# Substitutions in a nanobody against ribosomal protein uS10

The target is the bacterial small ribosomal subunit protein uS10.

Target sequence: MAGQKIRIRLKSYDHEVIDQSAKKIVETVTNAGATVVGPVPLPTEKNVFCVIRSPHKYKDSREHFEMRTHKRLIDIVDSDPEGRGLPDAH

Starting nanobody, numbered sequentially rather than by an antibody scheme: QVQLQESGGGLVQPGGSLRLSCAASGDISSILLMGWYRQSPGKQRELVATIISDGRTLHVYSVKGRFTISRENAKNAWYLQMNSLKPEDTGVYYCHALRETARDSWGQGTQVTVSS

Backbone model:
Amino acid sequence: MAGQKIRIRLKSYDHEVIDQSAKKIVETVTNAGATVVGPVPLPTEKNVFCVIRSPHKYKDSREHFEMRTHKRLIDIVDSDPEGRGLPDAH
Amino acid sequence: QVQLQESGGGLVQPGGSLRLSCAASGDISSILLMGWYRQSPGKQRELVATIISDGRTLHVYSVKGRFTISRENAKNAWYLQMNSLKPEDTGVYYCHALRETARDSWGQGTQVTVSS
Repeated sequence: MAGQKIRIRLKSYDHEVIDQSAKKIVETVTNAGATVVGPVPLPTEKNVFCVIRSPHKYKDSREHFEMRTHKRLIDIVDSDPEGRGLPDAH
Repeated sequence: QVQLQESGGGLVQPGGSLRLSCAASGDISSILLMGWYRQSPGKQRELVATIISDGRTLHVYSVKGRFTISRENAKNAWYLQMNSLKPEDTGVYYCHALRETARDSWGQGTQVTVSS
């Protein structure tokens, strides 16, 4: 792994929101003159939950729900963000 | 929802210093990054500096070495220390936060005027 990286990990249950957030982070960081690698999708985390949909009819009346946690990785490649020797014109 | 309150603006002479403060309240845990923007009359709002969620900072080239953004987690506050101020730094400075919902929150702005 060459040089220093700043690594941002994003999580969201909504893939459209996570992509919007990633885009805004990339724009902000690029405007600050840093180089961005990503966003890179990471494996989606899956959680299965068991809840009772009809709590008043027999104790075994249950349903299963799946929640997906989407993840993105953004690397900011800038070992000297305050004193870059070569300005990045974006 | 996150609410941002700026303070610390004012009139200073060239070469002077000023420290802006931004206090955050509301759903603070949802903030992915925050920053300071500025807007000169007749120009678009431009980024000055930002803090990424892990606490590391980035500054635009025009303010590097003069401005320092910082965070005080215990107070949910962010600061912009501005040194060696120049007349071109004049403008309204806005505190900004990007939330997990991909929505921006802005402060009301604080005027900074650098004039001899």

Every structure and outcome here is a computed prediction, not a laboratory measurement.

## Design 1

Are S53L, L98G and R99K predicted to strengthen or weaken the complex, with the starting nanobody as the reference? They weaken it. In the reference, L98 in CDR3 rests against target K24, while S53 grazes target I8 and R99 grazes target S21. The variant cannot be placed reliably. Glycine removes a packing side chain, a plausible but unisolated cause.

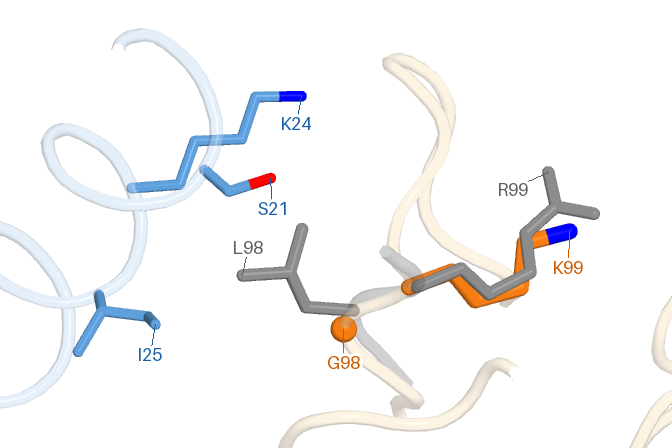
L98G and R99K laid onto the reference pose, with old side chains gray, new ones orange, and target S21, K24 and I25 blue. Dashes in these pictures mark polar contacts in a single prediction; the text goes by what most predictions agree on, which may be fewer bonds.

## Design 2

Is predicted binding preserved with L32A, I52F and L58F? No, it is reduced. Originally, L32 meets target L10, I52 meets target I6 and I8, and L58 covers target V29, A32 and A34. No dependable pose remains; the rings may crowd a surface suited to aliphatic side chains.

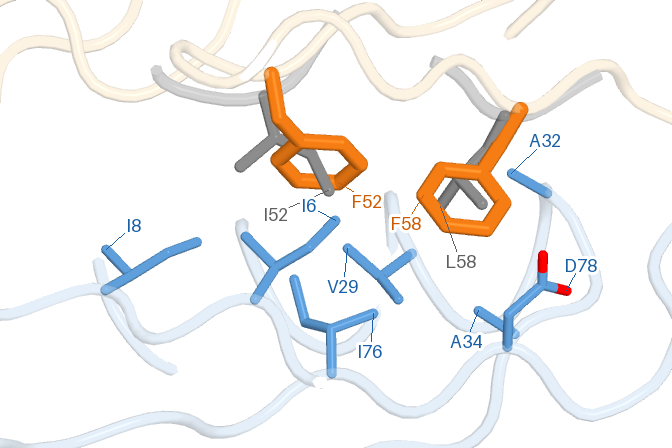
L58F and I52F near target I6, I8, V29, A32 and A34.

## Design 3

What is the modelled verdict on L32F, L33Y and D104L: tighter, looser or the same binding? Looser. L32 and L33 lie against target L10 and T28, respectively, and D104 forms a salt bridge with target K24. The new arrangement is uncertain, but leucine cannot supply that charge pairing.

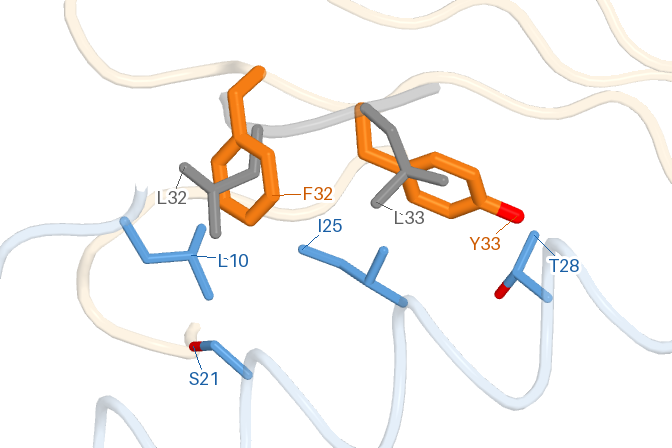
L32F and L33Y on the reference pose, beside target L10, S21, I25 and T28.

## Design 4

Does R103W make a better predicted binder? No, a worse one. R103 only brushes target K24, yet tryptophan leaves the nanobody without a convincing placement. The contacts do not explain why.

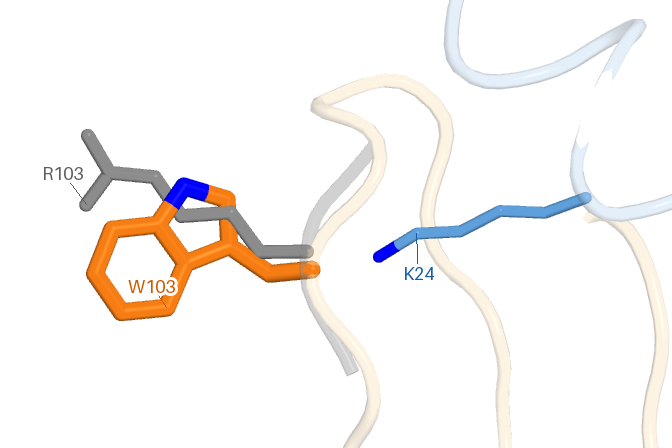
R103W beside target K24.

## Design 5

Does L33N affect modelled binding? It seems to: binding weakens. L33 in CDR1 leans on the target helix at T28, and the variant finds no clear pose. Since asparagine is similar in size but polar, this lone substitution suggests that nonpolar packing matters here.

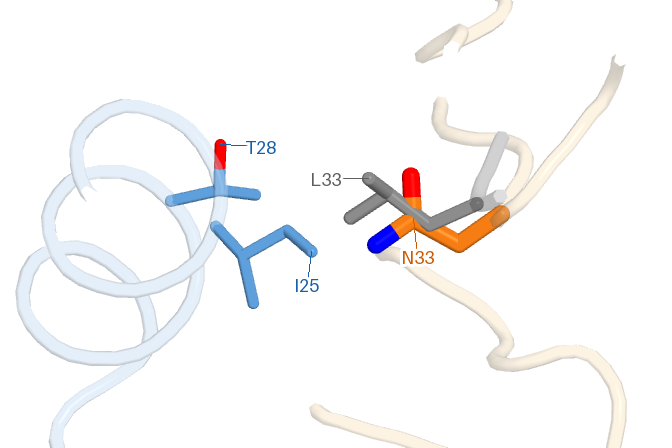
L33N on the reference pose, near target I25 and T28.

## Design 6

Do L33A, S53Y and T101A strengthen or weaken the predicted complex? They weaken it. L33 sits against target T28, whereas S53 only skims target I8, and T101 target V17 and S21. The new contacts are unresolved. Losing L33 may contribute, in keeping with design 5.

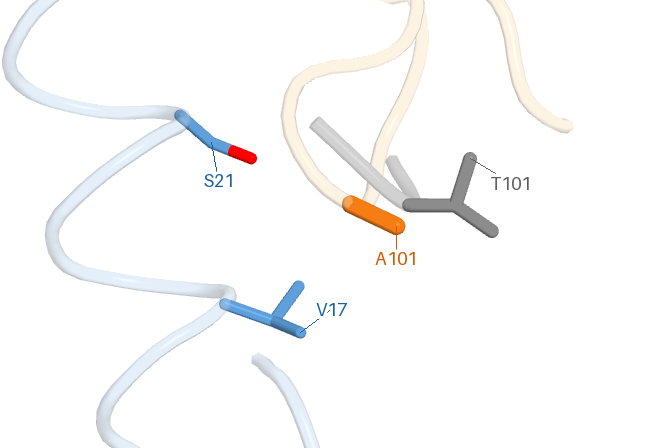
T101A near target V17 and S21.

## Design 7

Is computed binding preserved with S53A, R56T and A102N? No, it falls. S53 is marginal, but R56 touches target I6 and hydrogen-bonds to the target K5 backbone. A102 nestles against target Q20 and S21, its backbone hydrogen-bonding to target S21 and K24. The variant's placement is unclear; asparagine might obstruct that close approach.

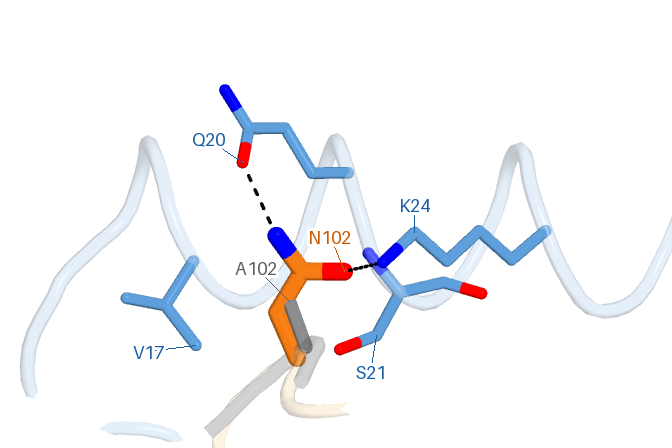
A102N near target V17, Q20, S21 and K24.

## Design 8

With I52K, H59F and L98S, is predicted binding tighter, looser or the same? Looser. I52 contacts target I6 and I8, L98 contacts target K24, and H59 grazes target A32. No reliable pose emerges. Placing lysine's charge among isoleucines is probably costly, though shortening L98 could also matter.

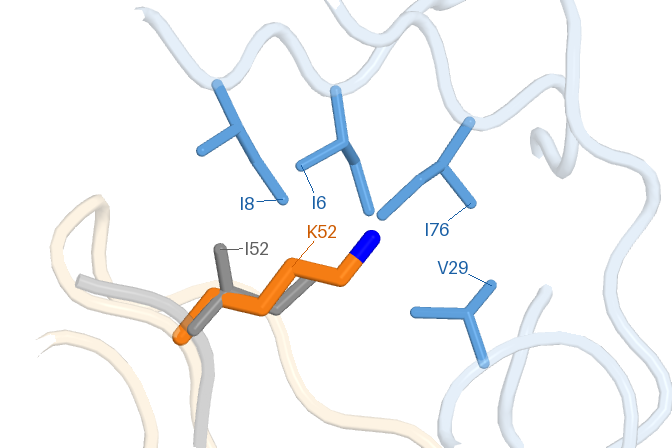
I52K on the reference pose, among target I6, I8, V29 and I76.

## Design 9

Are L32S, T57I and L58F expected to make a better binder? No, a worse one. T57 has no consistent partner, but L32 meets target L10 and L58 meets target V29, A32 and A34. The variant's geometry is uncertain. As in design 2, a smaller residue 32 accompanies a bulkier 58, so their effects cannot be separated.

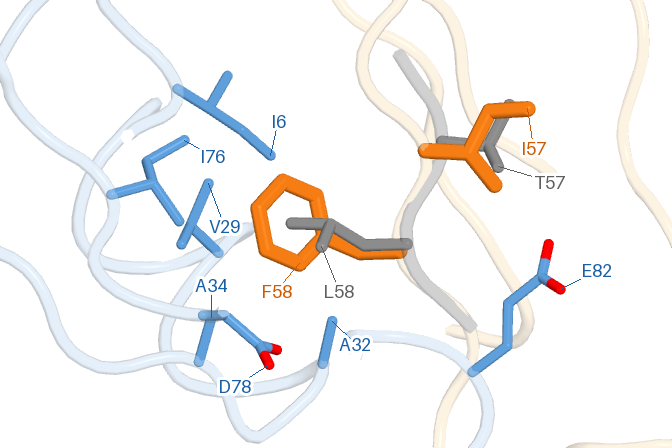
L58F and T57I on the reference pose, near target V29, A32, A34 and D78.

## Design 10

Do L32H, I52L and D54N affect predicted binding? They seem to: binding improves. Where L32 touched target L10, H32 hydrogen-bonds to target S21 and lies against target I25. L52 keeps the contact with target I6 but not I8, and N54, like D54, only brushes target I6. Histidine's polar ring may suit a helix face that mixes hydroxyl and hydrocarbon groups, although its contribution is not isolated. All three substitutions enter the new reference.

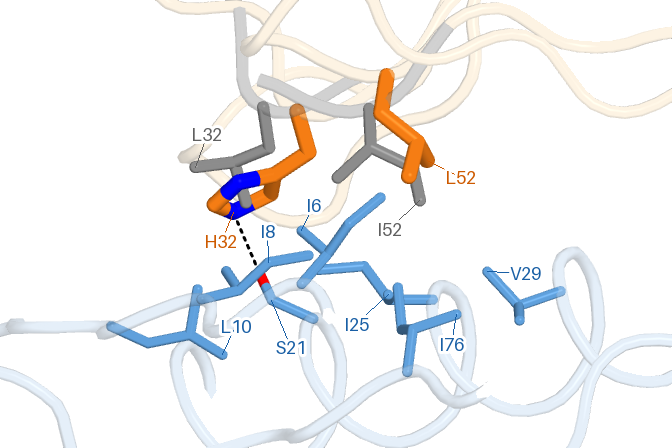
I52L and L32H near target I6, I8, L10, S21 and I25.

## Design 11

Do L33I, R56N and H59N strengthen or weaken the modelled complex? They weaken it greatly. In the current reference, L33 meets target I25 and T28, and H59 skims target A32. R56 hydrogen-bonds to target Q4, lies along Q4 and I6, and forms a salt bridge with target D78. The variant has no trustworthy pose, perhaps reflecting both lost arginine contacts and altered branching at binder position 33.

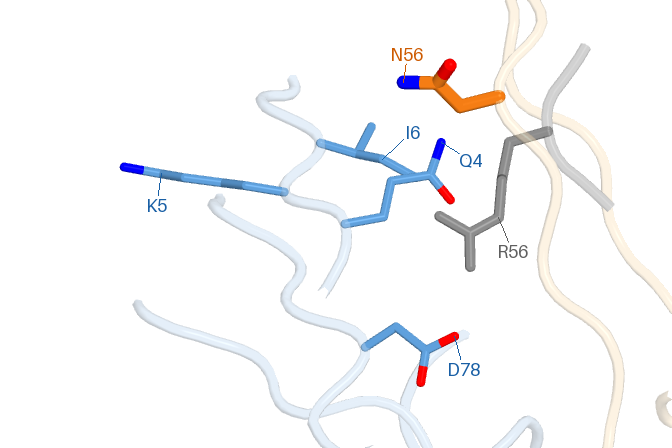
R56N near target Q4, K5, I6 and D78.

## Design 12

Is predicted binding preserved in the R103E variant? Preserved and greatly improved. Neither arginine nor glutamate holds a lasting target contact here. The gains appear elsewhere: L58 reaches target D78, while framework K64 hydrogen-bonds to the target D80 backbone and touches target E82. A negative charge may be more comfortable in the vicinity of target K24, letting the nanobody settle differently, but no direct contact establishes this. The variant becomes the reference.

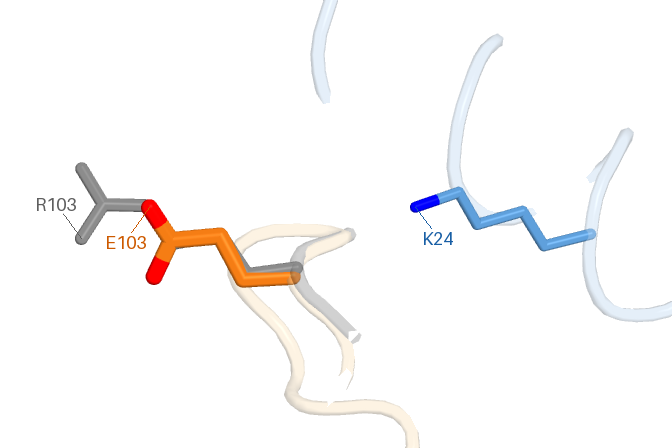
R103E with target K24.

## Design 13

What is the computed verdict on T50D, E100L and E103W: tighter, looser or the same? Much looser. T50 rests on target T28, E100 grazes target V17 and S21, and E103 has no stable partner. The new interface is unresolved. Aspartate may bury a charge, and the glutamate favored in design 12 is lost.

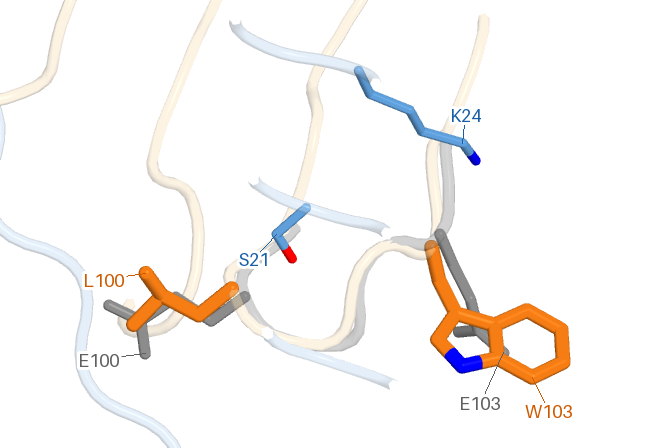
E100L and E103W on the reference pose, with target S21 and K24.

## Design 14

Do N54Q, L58E and L98Y make a better predicted binder? No, a far worse one. N54 lightly touches the target strand from I6 to I8, L58 covers target V29, A32, A34 and D78, and L98 meets target K24. No credible placement results. Glutamate at 58 would face nonpolar groups and another acid, a likely mismatch.

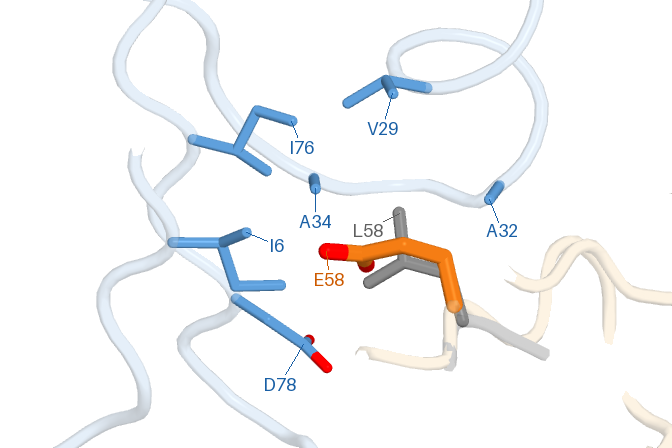
L58E on the reference pose, near target V29, A32, A34 and D78.

## Design 15

Do N54R, L58D and L98K affect computed binding? They seem to: it weakens sharply. The contacts at stake are those of design 14, and the pose is again uncertain. D58 could repel target D78, and K98 could repel target K24, each replacing leucine packing with a clash of like charges.

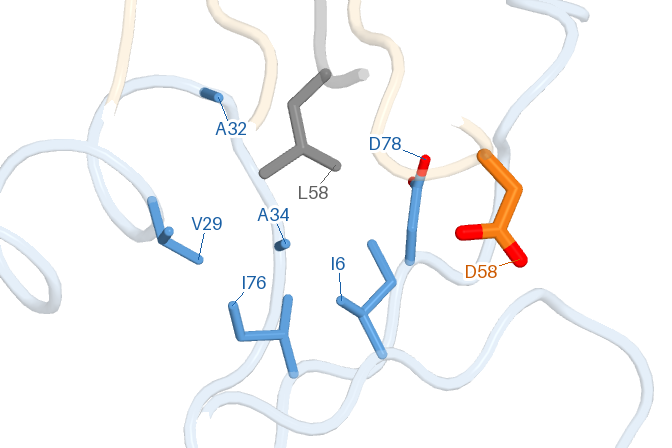
L58D on the reference pose, near target V29, A32, A34 and D78.

## Design 16

Does E100R strengthen or weaken the predicted complex? It weakens it. Both side chains merely skim target V17 and S21, so the contacts offer no explanation. Added positive charge in CDR3 may be unfavorable, which would agree with design 12.

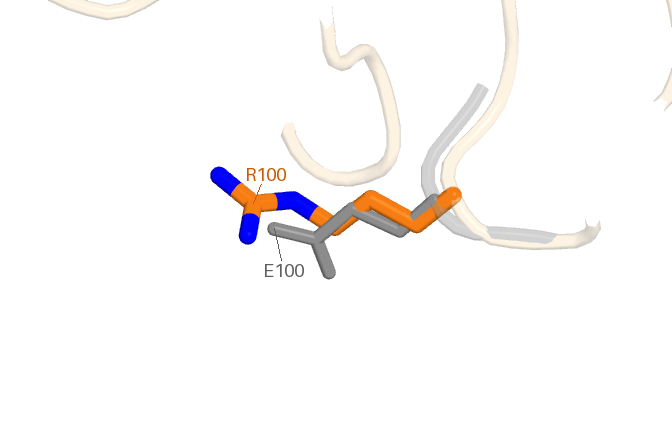
E100R, with no target residue close enough to be drawn.

## Design 17

Is modelled binding preserved with E100L, T101R and A102M? No, it is greatly reduced. E100 and T101 are peripheral, near target V17, but A102 fits against target Q20 and S21 and makes a backbone hydrogen bond to target K24. The variant cannot be positioned with confidence. Methionine may push the loop off the helix, though the other substitutions could share responsibility.

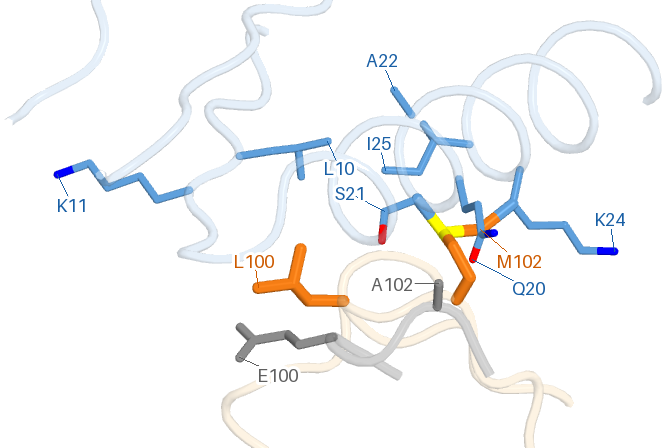
A102M and E100L near target Q20, S21, K24 and I25.

## Design 18

With I31F, R56S and E100R, is predicted binding tighter, looser or the same? Tighter. Binder residue 31 has no persistent target contact before or after. S56 keeps arginine's contact with target I6 but loses its hydrogen bond to target Q4, and residue 100 still grazes target V17 and S21. Elsewhere, N54 now rests on target I8 and framework Y61 on target P87. Because E100R alone is unfavorable, the gain probably involves I31F, R56S or both, perhaps through a shift in seating. All three pass into the reference.

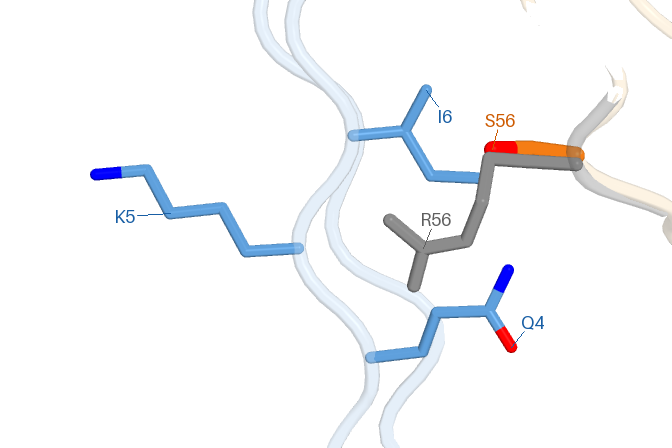
R56S near target Q4, K5 and I6.

## Design 19

Are L52T, L98V and T101K expected to make a better binder? No, a much worse one. L52 now spans target I6, I8 and V29, L98 meets target K24, and T101 brushes target V17. The variant lacks a dependable pose. The shorter threonine and valine may fall short of their partners, while lysine adds positive charge to CDR3.

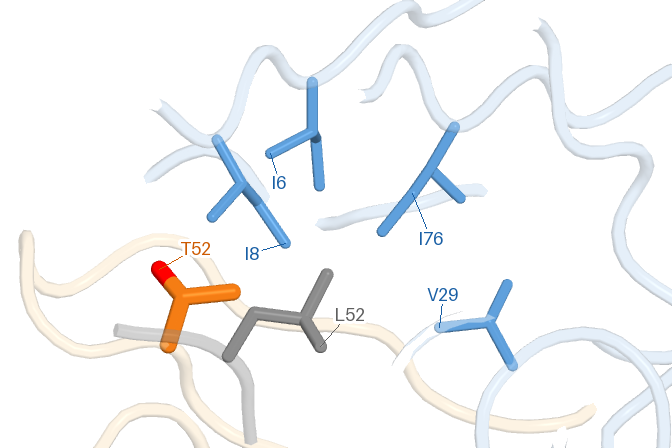
L52T among target I6, I8, V29 and I76.

## What the predictions favor

The best design overall is design 18, which carries I31F, L32H, I52L, D54N, R56S, E100R and R103E. It is predicted to bind far better than the starting nanobody, with a confidently modelled interface.

Its sequence: QVQLQESGGGLVQPGGSLRLSCAASGDISSFHLMGWYRQSPGKQRELVATILSNGSTLHVYSVKGRFTISRENAKNAWYLQMNSLKPEDTGVYYCHALRRTAEDSWGQGTQVTVSS

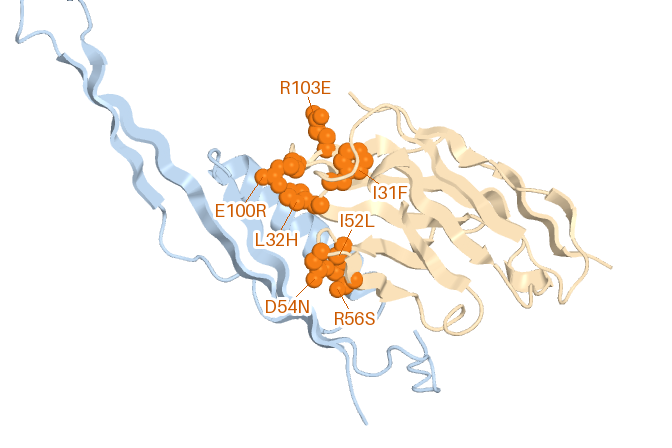
The whole final complex, with the target pale blue, the binder pale orange and side chains that differ from the start as orange spheres.

The predictions favor an aliphatic core. Binder L33, L47 and T50 gather around T28 on the target helix, L52 bridges target I6, I8 and V29, and L58 covers target V29, A32 and A34. Of these positions, only 33 is tested alone, and there leucine is preferred to asparagine.

Around that core, they favor matched polar groups and a close fit. Binder H32 hydrogen-bonds to target S21, a small A102 lets the CDR3 backbone approach the helix, and nonpolar L98 and acidic D104 both engage target K24. At the other side, the binder T57 backbone hydrogen-bonds to target Q4, framework K64 pairs with target D78, and aromatic Y61 lies against target G85 and P87. Glutamate at binder position 103 gives the clearest individual gain, despite having no steady contact.

The predictions disfavor tryptophan at binder position 103 and, taken alone, arginine at 100. Evidence from combined substitutions also argues, less firmly, against charges at binder positions 50, 52 and 58, aromatic rings at 52 and 58, larger residues at 102, and giving up L98 or D104.